Nanobody design against a HicB family antitoxin

The target was a type II toxin-antitoxin system HicB family antitoxin from Vagococcus fluvialis, possibly a single domain of the protein.

Target sequence: MELVEYVAVFQELNDQFYVFFPDLPGVETFGNSLVASKEEAEKILQDSIIDTSNIPVATNIGRFEELYPKDILSLVQAKI

Starting nanobody, numbered sequentially along the chain: EVQLVESGGGLVQPGGSLRLSCAASGYPLSIFSMGWYRQAPGKGREFVAAITSNGRTNYADSVKGRFTISRDNSKNTVYLQMNSLRAEDTAVYYCAAYRPRRDSFAYWGQGTQVTVSS

Structure prediction before any mutation:
């Protein structure tokens, strides 16, 4: 089993978490809680990987810590 | 900077329907994820519905099956269709625009009042 891993950024807005993957344009979702948003992030990442022969390169989390210093960051895995 | 103006609120009887509109100017709406939030008297602002820039939707449990969010990028407008309205849906409804890959900043409209009463 092969895994890929990408950084997800979680931005809180009232009772909602906006989630996106900076390395994967257009891969974004919302969750009603932090727990729900992590589950949605895993689902949308897995759904976004249709063609395993052309997987975008993942950027190191430290780079995104510089870009999103106030946001929650998490590494999210998907099977390929 | 995006400007958001909500409209379509009003007084409606229980079981009725309203369609809210949120017209955007300043930037194309297509680059934003959009949401609707509401605030009832004496309560905090709560999430109602959201739609991502590529069309993925999410709803609060309390409105699933009754409310539908949609967007029309050609009119630079997002909509909230509210069916089977209940008294507990009474609130000021706010449109929010959120730009991916920016900091945690959201643009808010000024709100439109929805009142569900007999």
């Amino acid at each position: 089993m092969e895994l890929v891993e990408y950084v997800a950024v979680f931005q809180e807005l009232n009772d909602q978490f906006y989630v996106f993957f900076p390395d994967l344009p257009g891969v974004e979702t919302f969750g009603n809680s932090l727990v729900a948003s992590k589950e949605e992030a895993e689902k949308i990442l897995q759904d976004s990987i249709i063609d395993t022969s052309n997987i975008p390169v993942a950027t190191n989390i430290g780079r995104f810590e510089e870009l999103y210093p106030k946001d929650i960051l998490s590494l999210v895995q998907a099977k390929i | 900077e995006v400007q958001l103006v909500e409209s379509g609120g009003g007084l409606v009887q229980p079981g009725g329907s309203l369609r809210l509109s949120c017209a955007a100017s300043g930037y194309p709406l297509s680059i934003f994820s959009m949401g609707w939030y509401r605030q009832a008297p004496g309560k905090g602002r709560e999430f109602v519905a959201a739609i991502t820039s590529n069309g993925r939707t999410n709803y609060a449990d309390s409105v699933k099956g009754r409310f539908t969010i949609s967007r029309d990028n050609s009119k630079n407008t997002v909509y909230l269709q509210m069916n089977s309205l209940r008294a507990e849906d009474t609130a000021v409804y706010y449109c929010a625009a959120y730009r991916p890959r920016r900091d945690s900043f959201a643009y808010w409209g000024q709100g439109t009042q929805v009142t569900v009463s007999s």

All structures and outcomes described here were computed by a model, and none was measured in an experiment.

Step 1. Arginine in place of Asn54, in the binder's CDR2, was predicted to improve binding. The starting design had not been placed on the target with any certainty, so the asparagine had no contacts to compare. Arg54 hydrogen-bonded to the backbone of Pro25 and Gly26 in a target loop and rested against Gly26. Arginine's length and several hydrogen-bond donors plausibly suited this exposed stretch of main chain. The variant became the reference, the design to be changed next and used for comparison.

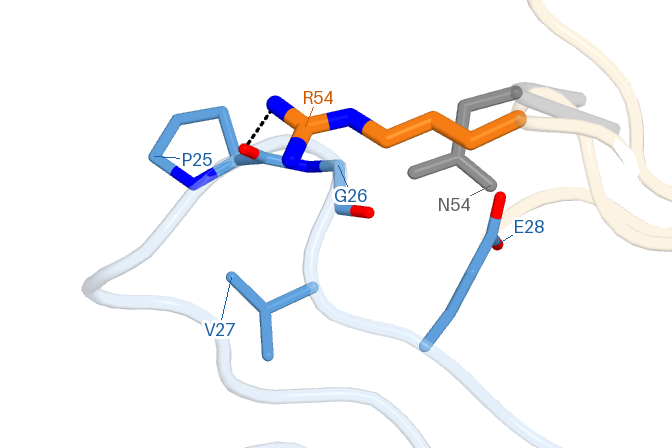
Arginine in place of Asn54 near target Pro25, Gly26, Val27 and Glu28, with the old side chain gray, the new one orange and the target's residues blue. Each close-up shows one of several predicted models, with close polar atoms joined by dashes; some don't hold up in repeat predictions, and the text doesn't count them.

Step 2. Proline in place of Ala106, in CDR3, was favored by the calculation. The alanine had only grazed Leu13, on a target strand, whereas the proline ring packed against it. Elsewhere, binder Arg102 came to lie on target Tyr68, and binder Tyr37 lost a hydrogen bond to the Leu13 backbone. Proline probably helped by offering the leucine more nonpolar surface, and it may also have stiffened the end of the loop. The change was kept.

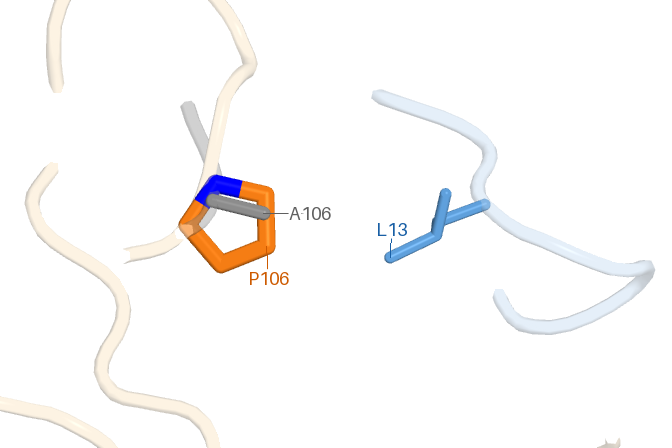
Proline in place of Ala106, beside target Leu13.

Step 3. With phenylalanine in place of Tyr98, also in CDR3, the binder was more likely to bind, by the model. The tyrosine had packed against target Tyr18 and Phe30. Phenylalanine retained both and added Leu13, bridging three largely hydrophobic strand residues. Removing the hydroxyl presumably let the ring sit more comfortably among them. The gain came despite lost packing of binder Ser33 on target Tyr18, binder Tyr37 on target Asn14 and binder Arg56 on target Thr29. Phe98 joined Arg54 and Pro106 in the reference.

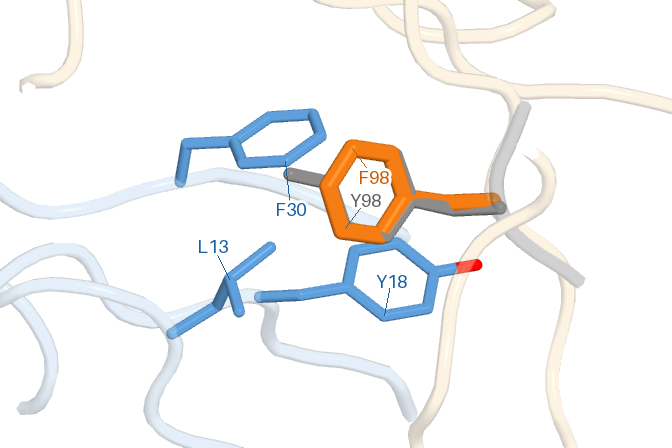
Phenylalanine in place of Tyr98, with target Leu13, Tyr18 and Phe30.

Step 4. Asparagine in place of Arg99, in CDR3, was computed to be strongly unfavorable. The arginine had made only slight contact with target Tyr18, and the asparagine made no lasting contact at all. Nearby, the backbone of binder Arg101 lost its hydrogen bond to target Gln11. Binder Ser33, Ser53 and Arg56 picked up contacts with target Tyr18, Glu28 and Thr29, respectively, without making up the difference. Arg99's own contact seemed too small to explain the penalty, which suggested a role in holding the loop in position. The reference was unchanged.

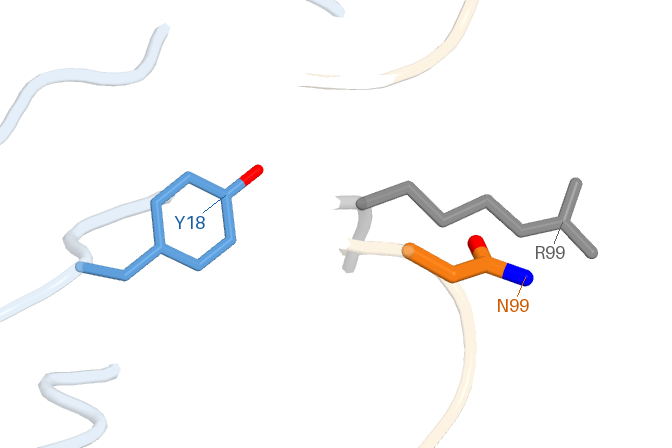
Asparagine in place of Arg99, near target Tyr18.

Step 5. Alanine in place of Pro100, in CDR3, was predicted to impair binding. Both residues packed against Phe20 on a target strand, so the local contact survived. Further along the loop, however, the Arg101 backbone hydrogen bond and the packing of Ser104, both with target Gln11, disappeared, while binder Ser33 gained contact with target Tyr18. Proline restricts the backbone in a way alanine cannot, and that restraint may have kept the following residues facing Gln11. The proline stayed.

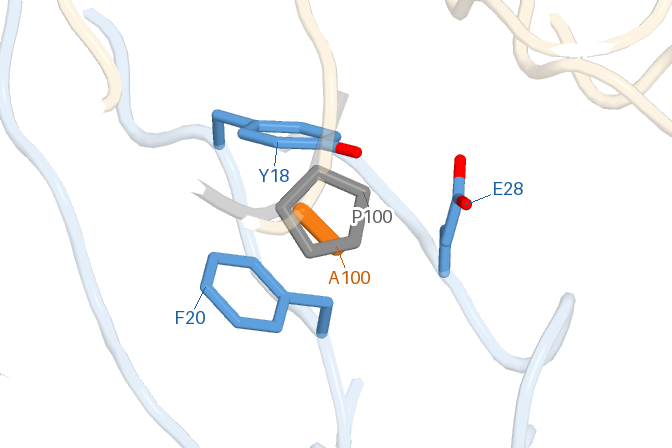
Alanine in place of Pro100, with target Tyr18, Phe20 and Glu28.

Step 6. The calculation heavily disfavored glycine in place of Arg99. The light touch on target Tyr18 vanished, and binder Arg101 again lost its backbone hydrogen bond to target Gln11. In CDR2, Ser53 and Asn58 formed hydrogen bonds to target Glu28 and Asn32, respectively, while Arg56 came close to the similarly charged target Lys43. Glycine's flexibility could have loosened CDR3, but since asparagine had fared similarly, the missing arginine side chain was the simpler explanation. The change was dropped.

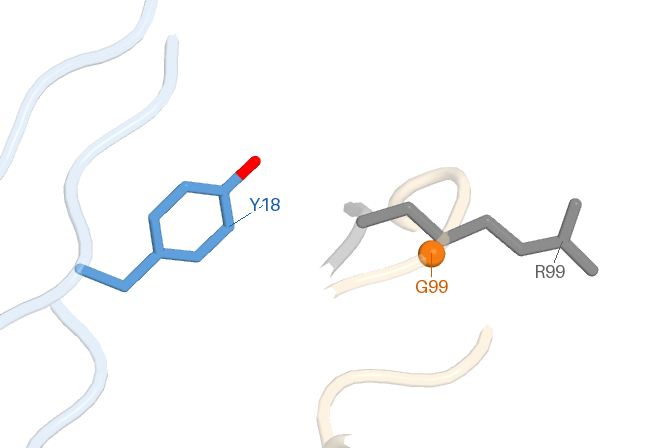
Glycine in place of Arg99, near target Tyr18.

Step 7. Tryptophan in place of Ser33, in CDR1, was predicted to destabilize the complex severely. The serine had hydrogen-bonded to Glu28 and packed against Phe30, both on a target strand. With tryptophan, the model no longer found a dependable binding arrangement, so no new contacts could be assigned. A small hydroxyl-bearing residue suited the carboxylate, and the large indole probably had no room so close to the strand. Ser33 was retained.

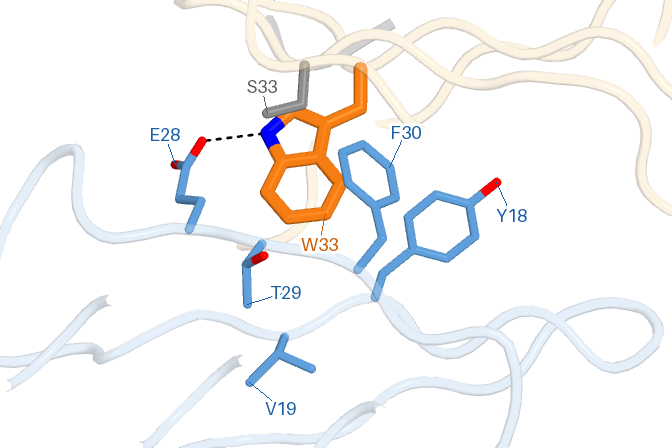
Tryptophan in place of Ser33, with target Tyr18, Glu28, Thr29 and Phe30.

Step 8. Isoleucine in place of Arg102, in CDR3, left predicted binding about the same. In the reference, the arginine only brushed target Gln11, Leu67, Tyr68 and Asp71. The isoleucine packed against Tyr68, in a target loop. Exchanging several marginal contacts for a hydrophobic one appeared to be an even trade, and the positive charge did not seem essential here. With no clear gain, the reference kept its arginine.

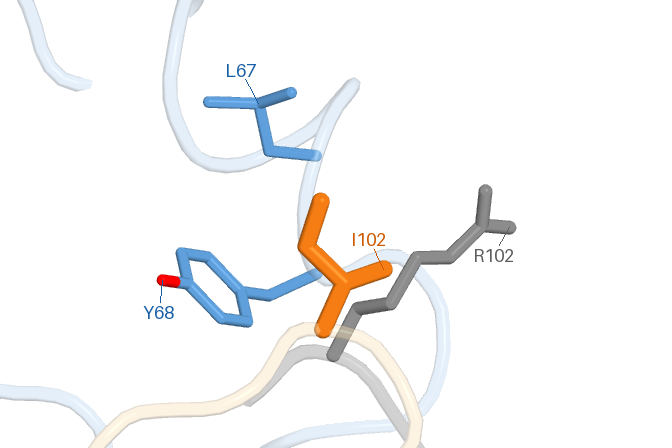
Isoleucine in place of Arg102, beside target Leu67 and Tyr68.

Step 9. Lysine in place of Thr52, in CDR2, made the binder far less likely to bind, by the model. The threonine had lain against target Glu28, Thr29 and Phe30, and the lysine variant could not be positioned reliably. Although the nearby glutamate might seem a natural partner for a positive charge, the long side chain probably could not fit where compact threonine had sat against the strand. The variant was set aside.

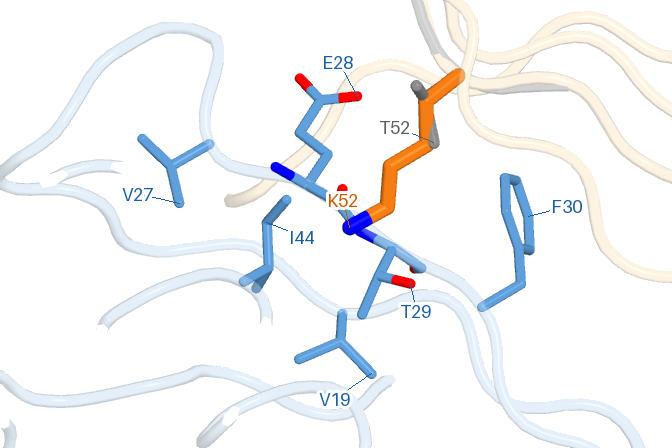
Lysine in place of Thr52, with the variant laid onto the earlier design's pose, near target Glu28, Thr29, Phe30 and Ile44.

Step 10. Aspartate in place of Arg99 was predicted to impair binding substantially. It made no persistent contact with the target, and binder Arg101 and Ser104 both lost their hold on target Gln11. New contacts appeared between binder Ser33 and target Tyr18, binder Ser53 and target Glu28, and the binder's Pro100 backbone and target Tyr68. A negative charge may have been unwelcome on this acidic target, but the neutral replacements had also fared badly. Asparagine, glycine and aspartate all cost the Arg101 hydrogen bond, supporting an indirect role for Arg99, which stayed.

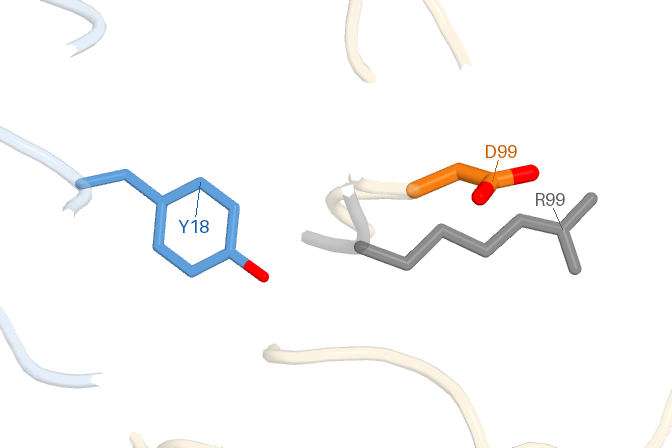
Aspartate in place of Arg99, near target Tyr18.

Step 11. Threonine in place of Ser53 and isoleucine in place of Asn58, both in CDR2, together with glutamate in place of Asp103 in CDR3, were predicted to stabilize the complex. Thr53, like the serine, only skimmed target Gly26 and Glu28. Ile58 gave up the asparagine's hydrogen bond to target Gln16 but still packed against Phe30, a fitting partner for a nonpolar side chain. Glu103 just reached target Gln11, whereas the aspartate had had no stable contact. Binder Thr52 lost its packing on target Glu28 and Thr29, and binder Arg56 lost a hydrogen bond to Thr29 and came near target Lys43. These contacts did not clearly explain the gain, and no single change could be credited. All three entered the reference.

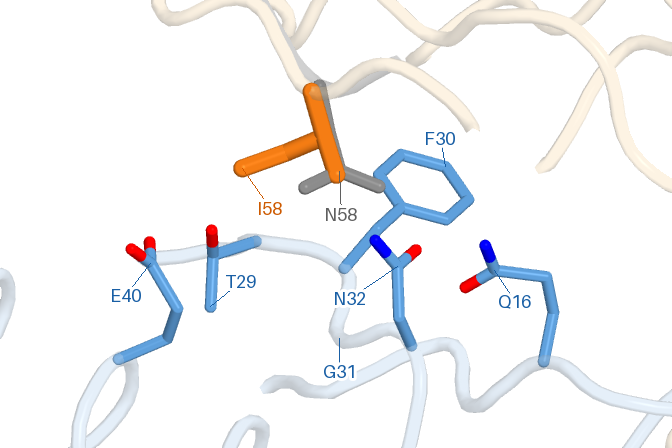
Isoleucine in place of Asn58, with target Gln16, Phe30 and Asn32.

Step 12. Histidine in place of Ser33, asparagine in place of Arg54 and methionine in place of Ile58 were together computed to be highly unfavorable. The reference had used Ser33 to engage target Glu28 and Phe30, Arg54 to bond to the backbone of Pro25 and Gly26, and Ile58 to cover Phe30. The variant had no trustworthy placement on the target. Returning to Asn54 undid the change from step 1, and a ring at position 33 recalled step 7, but the penalty could not be divided among the changes. None was kept.

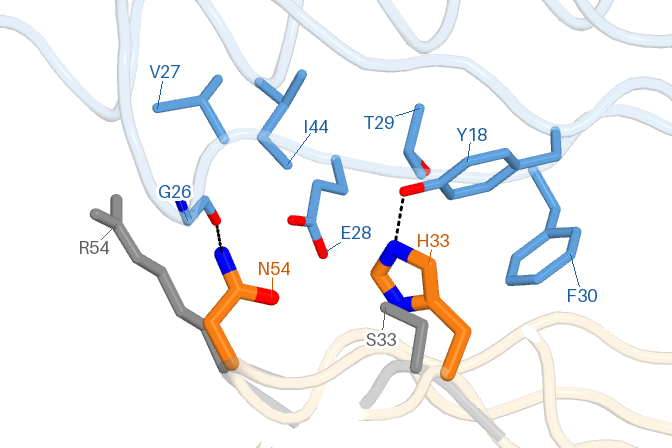
Histidine in place of Ser33 and asparagine in place of Arg54, with target Tyr18, Gly26, Glu28 and Phe30.

Step 13. Asparagine in place of Arg56, in CDR2, was disfavored by the calculation. The arginine had reached a target helix, forming a salt bridge with Glu40 and packing against Ile44, although it also lay near the positive Lys43. The shorter, neutral asparagine managed only a faint contact with Ile44. Binder Arg54 also lost its hydrogen bond to target Pro25 and its packing on Gly26. Arginine's reach and salt bridge apparently outweighed any repulsion from the lysine, and the reference stood.

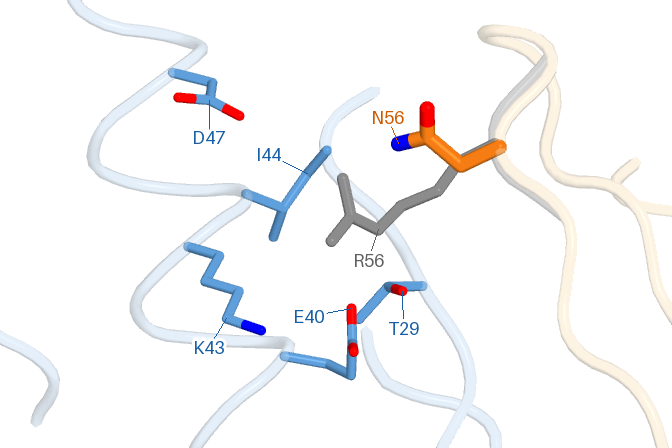
Asparagine in place of Arg56, with target Glu40, Lys43 and Ile44.

Step 14. With proline in place of Ser33, the binder was much less likely to bind, by the model. Proline packed against target Tyr18 but lost the serine's hydrogen bond to Glu28 and its contact with Phe30. CDR2 contacts shifted as well: Thr52 packed on target Glu28, Thr53 hydrogen-bonded to it, and Arg56 moved away from target Lys43, but Arg54 lost its bonds to the Pro25 and Gly26 backbone. Since both bulky tryptophan and compact proline had fared poorly, the position seemed to need serine's hydroxyl or backbone geometry as well as its small size. The change was rejected.

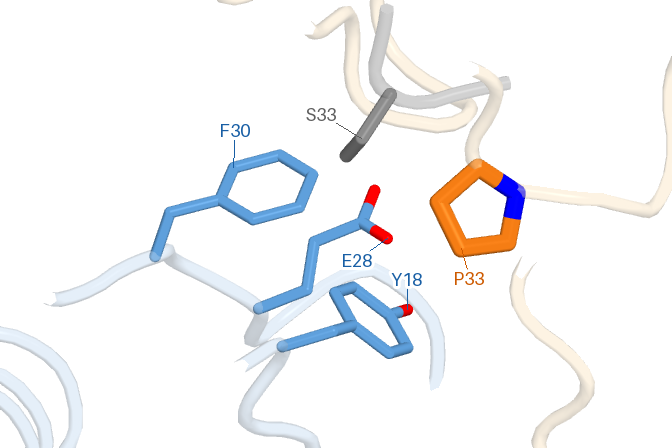
Proline in place of Ser33, with target Tyr18, Glu28 and Phe30.

Step 15. Tryptophan in place of Pro100 was predicted to destabilize the complex markedly. In the current reference, the proline packed against target Phe20 and Glu28. Tryptophan kept Phe20, exchanged Glu28 for Pro25 and made a backbone hydrogen bond to target Tyr18. Meanwhile, binder Arg54 lost its bond to Pro25 and its packing on Gly26, and binder Arg101 lost its bond to target Gln11. The indole appeared to gain its own contacts at the expense of those in both CDR2 and CDR3. Pro100 remained.

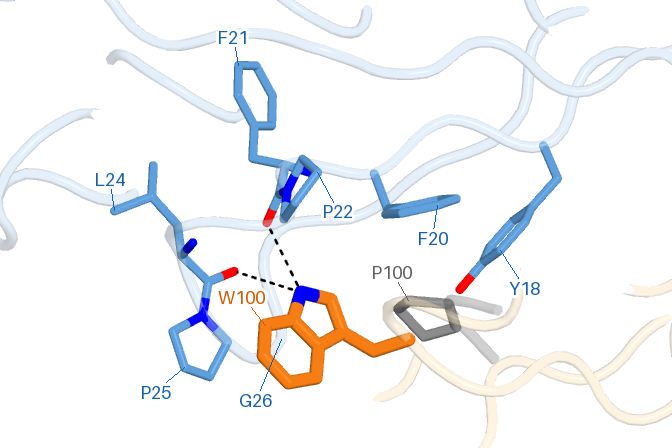
Tryptophan in place of Pro100, with target Tyr18, Phe20, Pro25 and Gly26.

Step 16. Leucine in place of Pro100 was strongly disfavored by the calculation. Where proline had nestled against target Phe20 and Glu28, leucine left the model unable to settle on a complex. Hydrophobicity alone was evidently not enough. Alanine, tryptophan and leucine all removed the backbone restraint, and the two larger residues fared worse, suggesting that both rigidity and compactness mattered. The reference was unchanged.

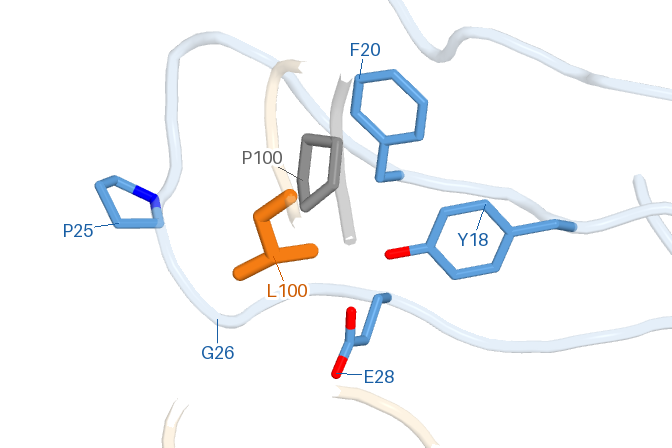
Leucine in place of Pro100, with target Tyr18, Phe20 and Glu28.

Step 17. Glutamine in place of Arg56, leucine in place of Arg99 and isoleucine in place of Pro100 were together predicted to impair binding greatly. The original residues had supplied, respectively, the contacts with the target's Glu40 and Ile44, a slight touch on Tyr18, and packing against Phe20 and Glu28. No credible binding arrangement emerged for the variant. Each position had already proved sensitive to other replacements, so any or all could have contributed. The changes were discarded.

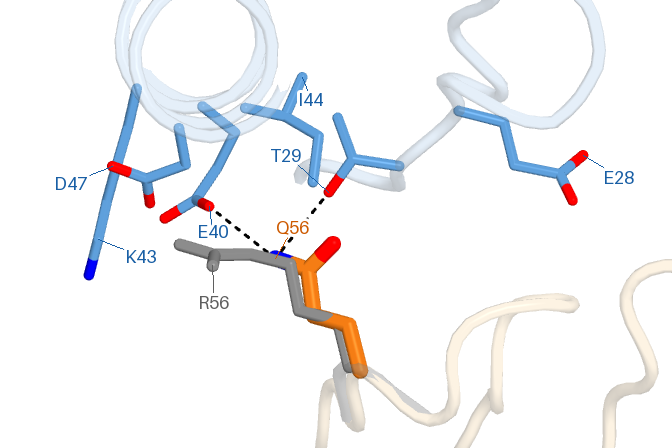
Glutamine in place of Arg56, with target Glu40, Lys43 and Ile44.

The best design overall was the reference established in step 11, carrying Thr53, Arg54, Ile58, Phe98, Glu103 and Pro106. It was far more likely to bind than the starting nanobody, by the model, and its interface was predicted with confidence.

Final sequence: EVQLVESGGGLVQPGGSLRLSCAASGYPLSIFSMGWYRQAPGKGREFVAAITTRGRTIYADSVKGRFTISRDNSKNTVYLQMNSLRAEDTAVYYCAAFRPRRESFPYWGQGTQVTVSS

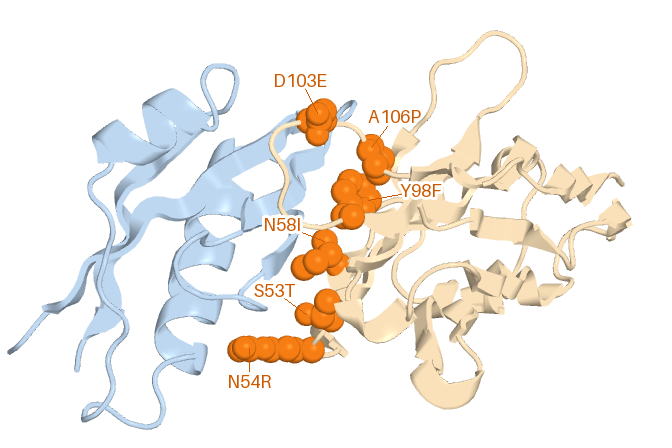
The whole final complex, with the target pale blue, the binder pale orange and the side chains that differ from the start shown as orange spheres.

The predictions favored a binder that covered the target's strand residues Leu13, Tyr18, Phe20 and Phe30 with closely fitting, mostly nonpolar side chains. Phenylalanine at binder position 98 spanned Leu13, Tyr18 and Phe30. Pro106 and the framework residues Tyr37 and Trp108 also covered Leu13, while Ala50, Thr52 and Ile58 gathered around Phe30. Position 100 was best served by compact, rigid proline against Phe20, and position 33 by a small serine that could hydrogen-bond to target Glu28.

Around this core, the calculation favored long, positive side chains in CDR2: Arg54 for the backbone of target Pro25 and Gly26, and Arg56 for Glu40 and Ile44 on the helix. It also favored keeping Arg99, probably to support the CDR3 shape that brought Arg101 and Ser104 to target Gln11. Backbone hydrogen bonds from binder Arg45 and Tyr59 to target Asn14 and Asn32, and binder Phe47 against target Gln16, completed the interface, though these were never varied. Position 102 tolerated isoleucine as well as arginine.

The changes to avoid, according to the predictions, were bulk or proline at position 33, lysine at 52, a short neutral residue at 56, and replacement of Arg99 or Pro100. New local contacts did not rescue variants that gave up the hydrogen bonds to Gln11 or to the target's Pro25 and Gly26 loop.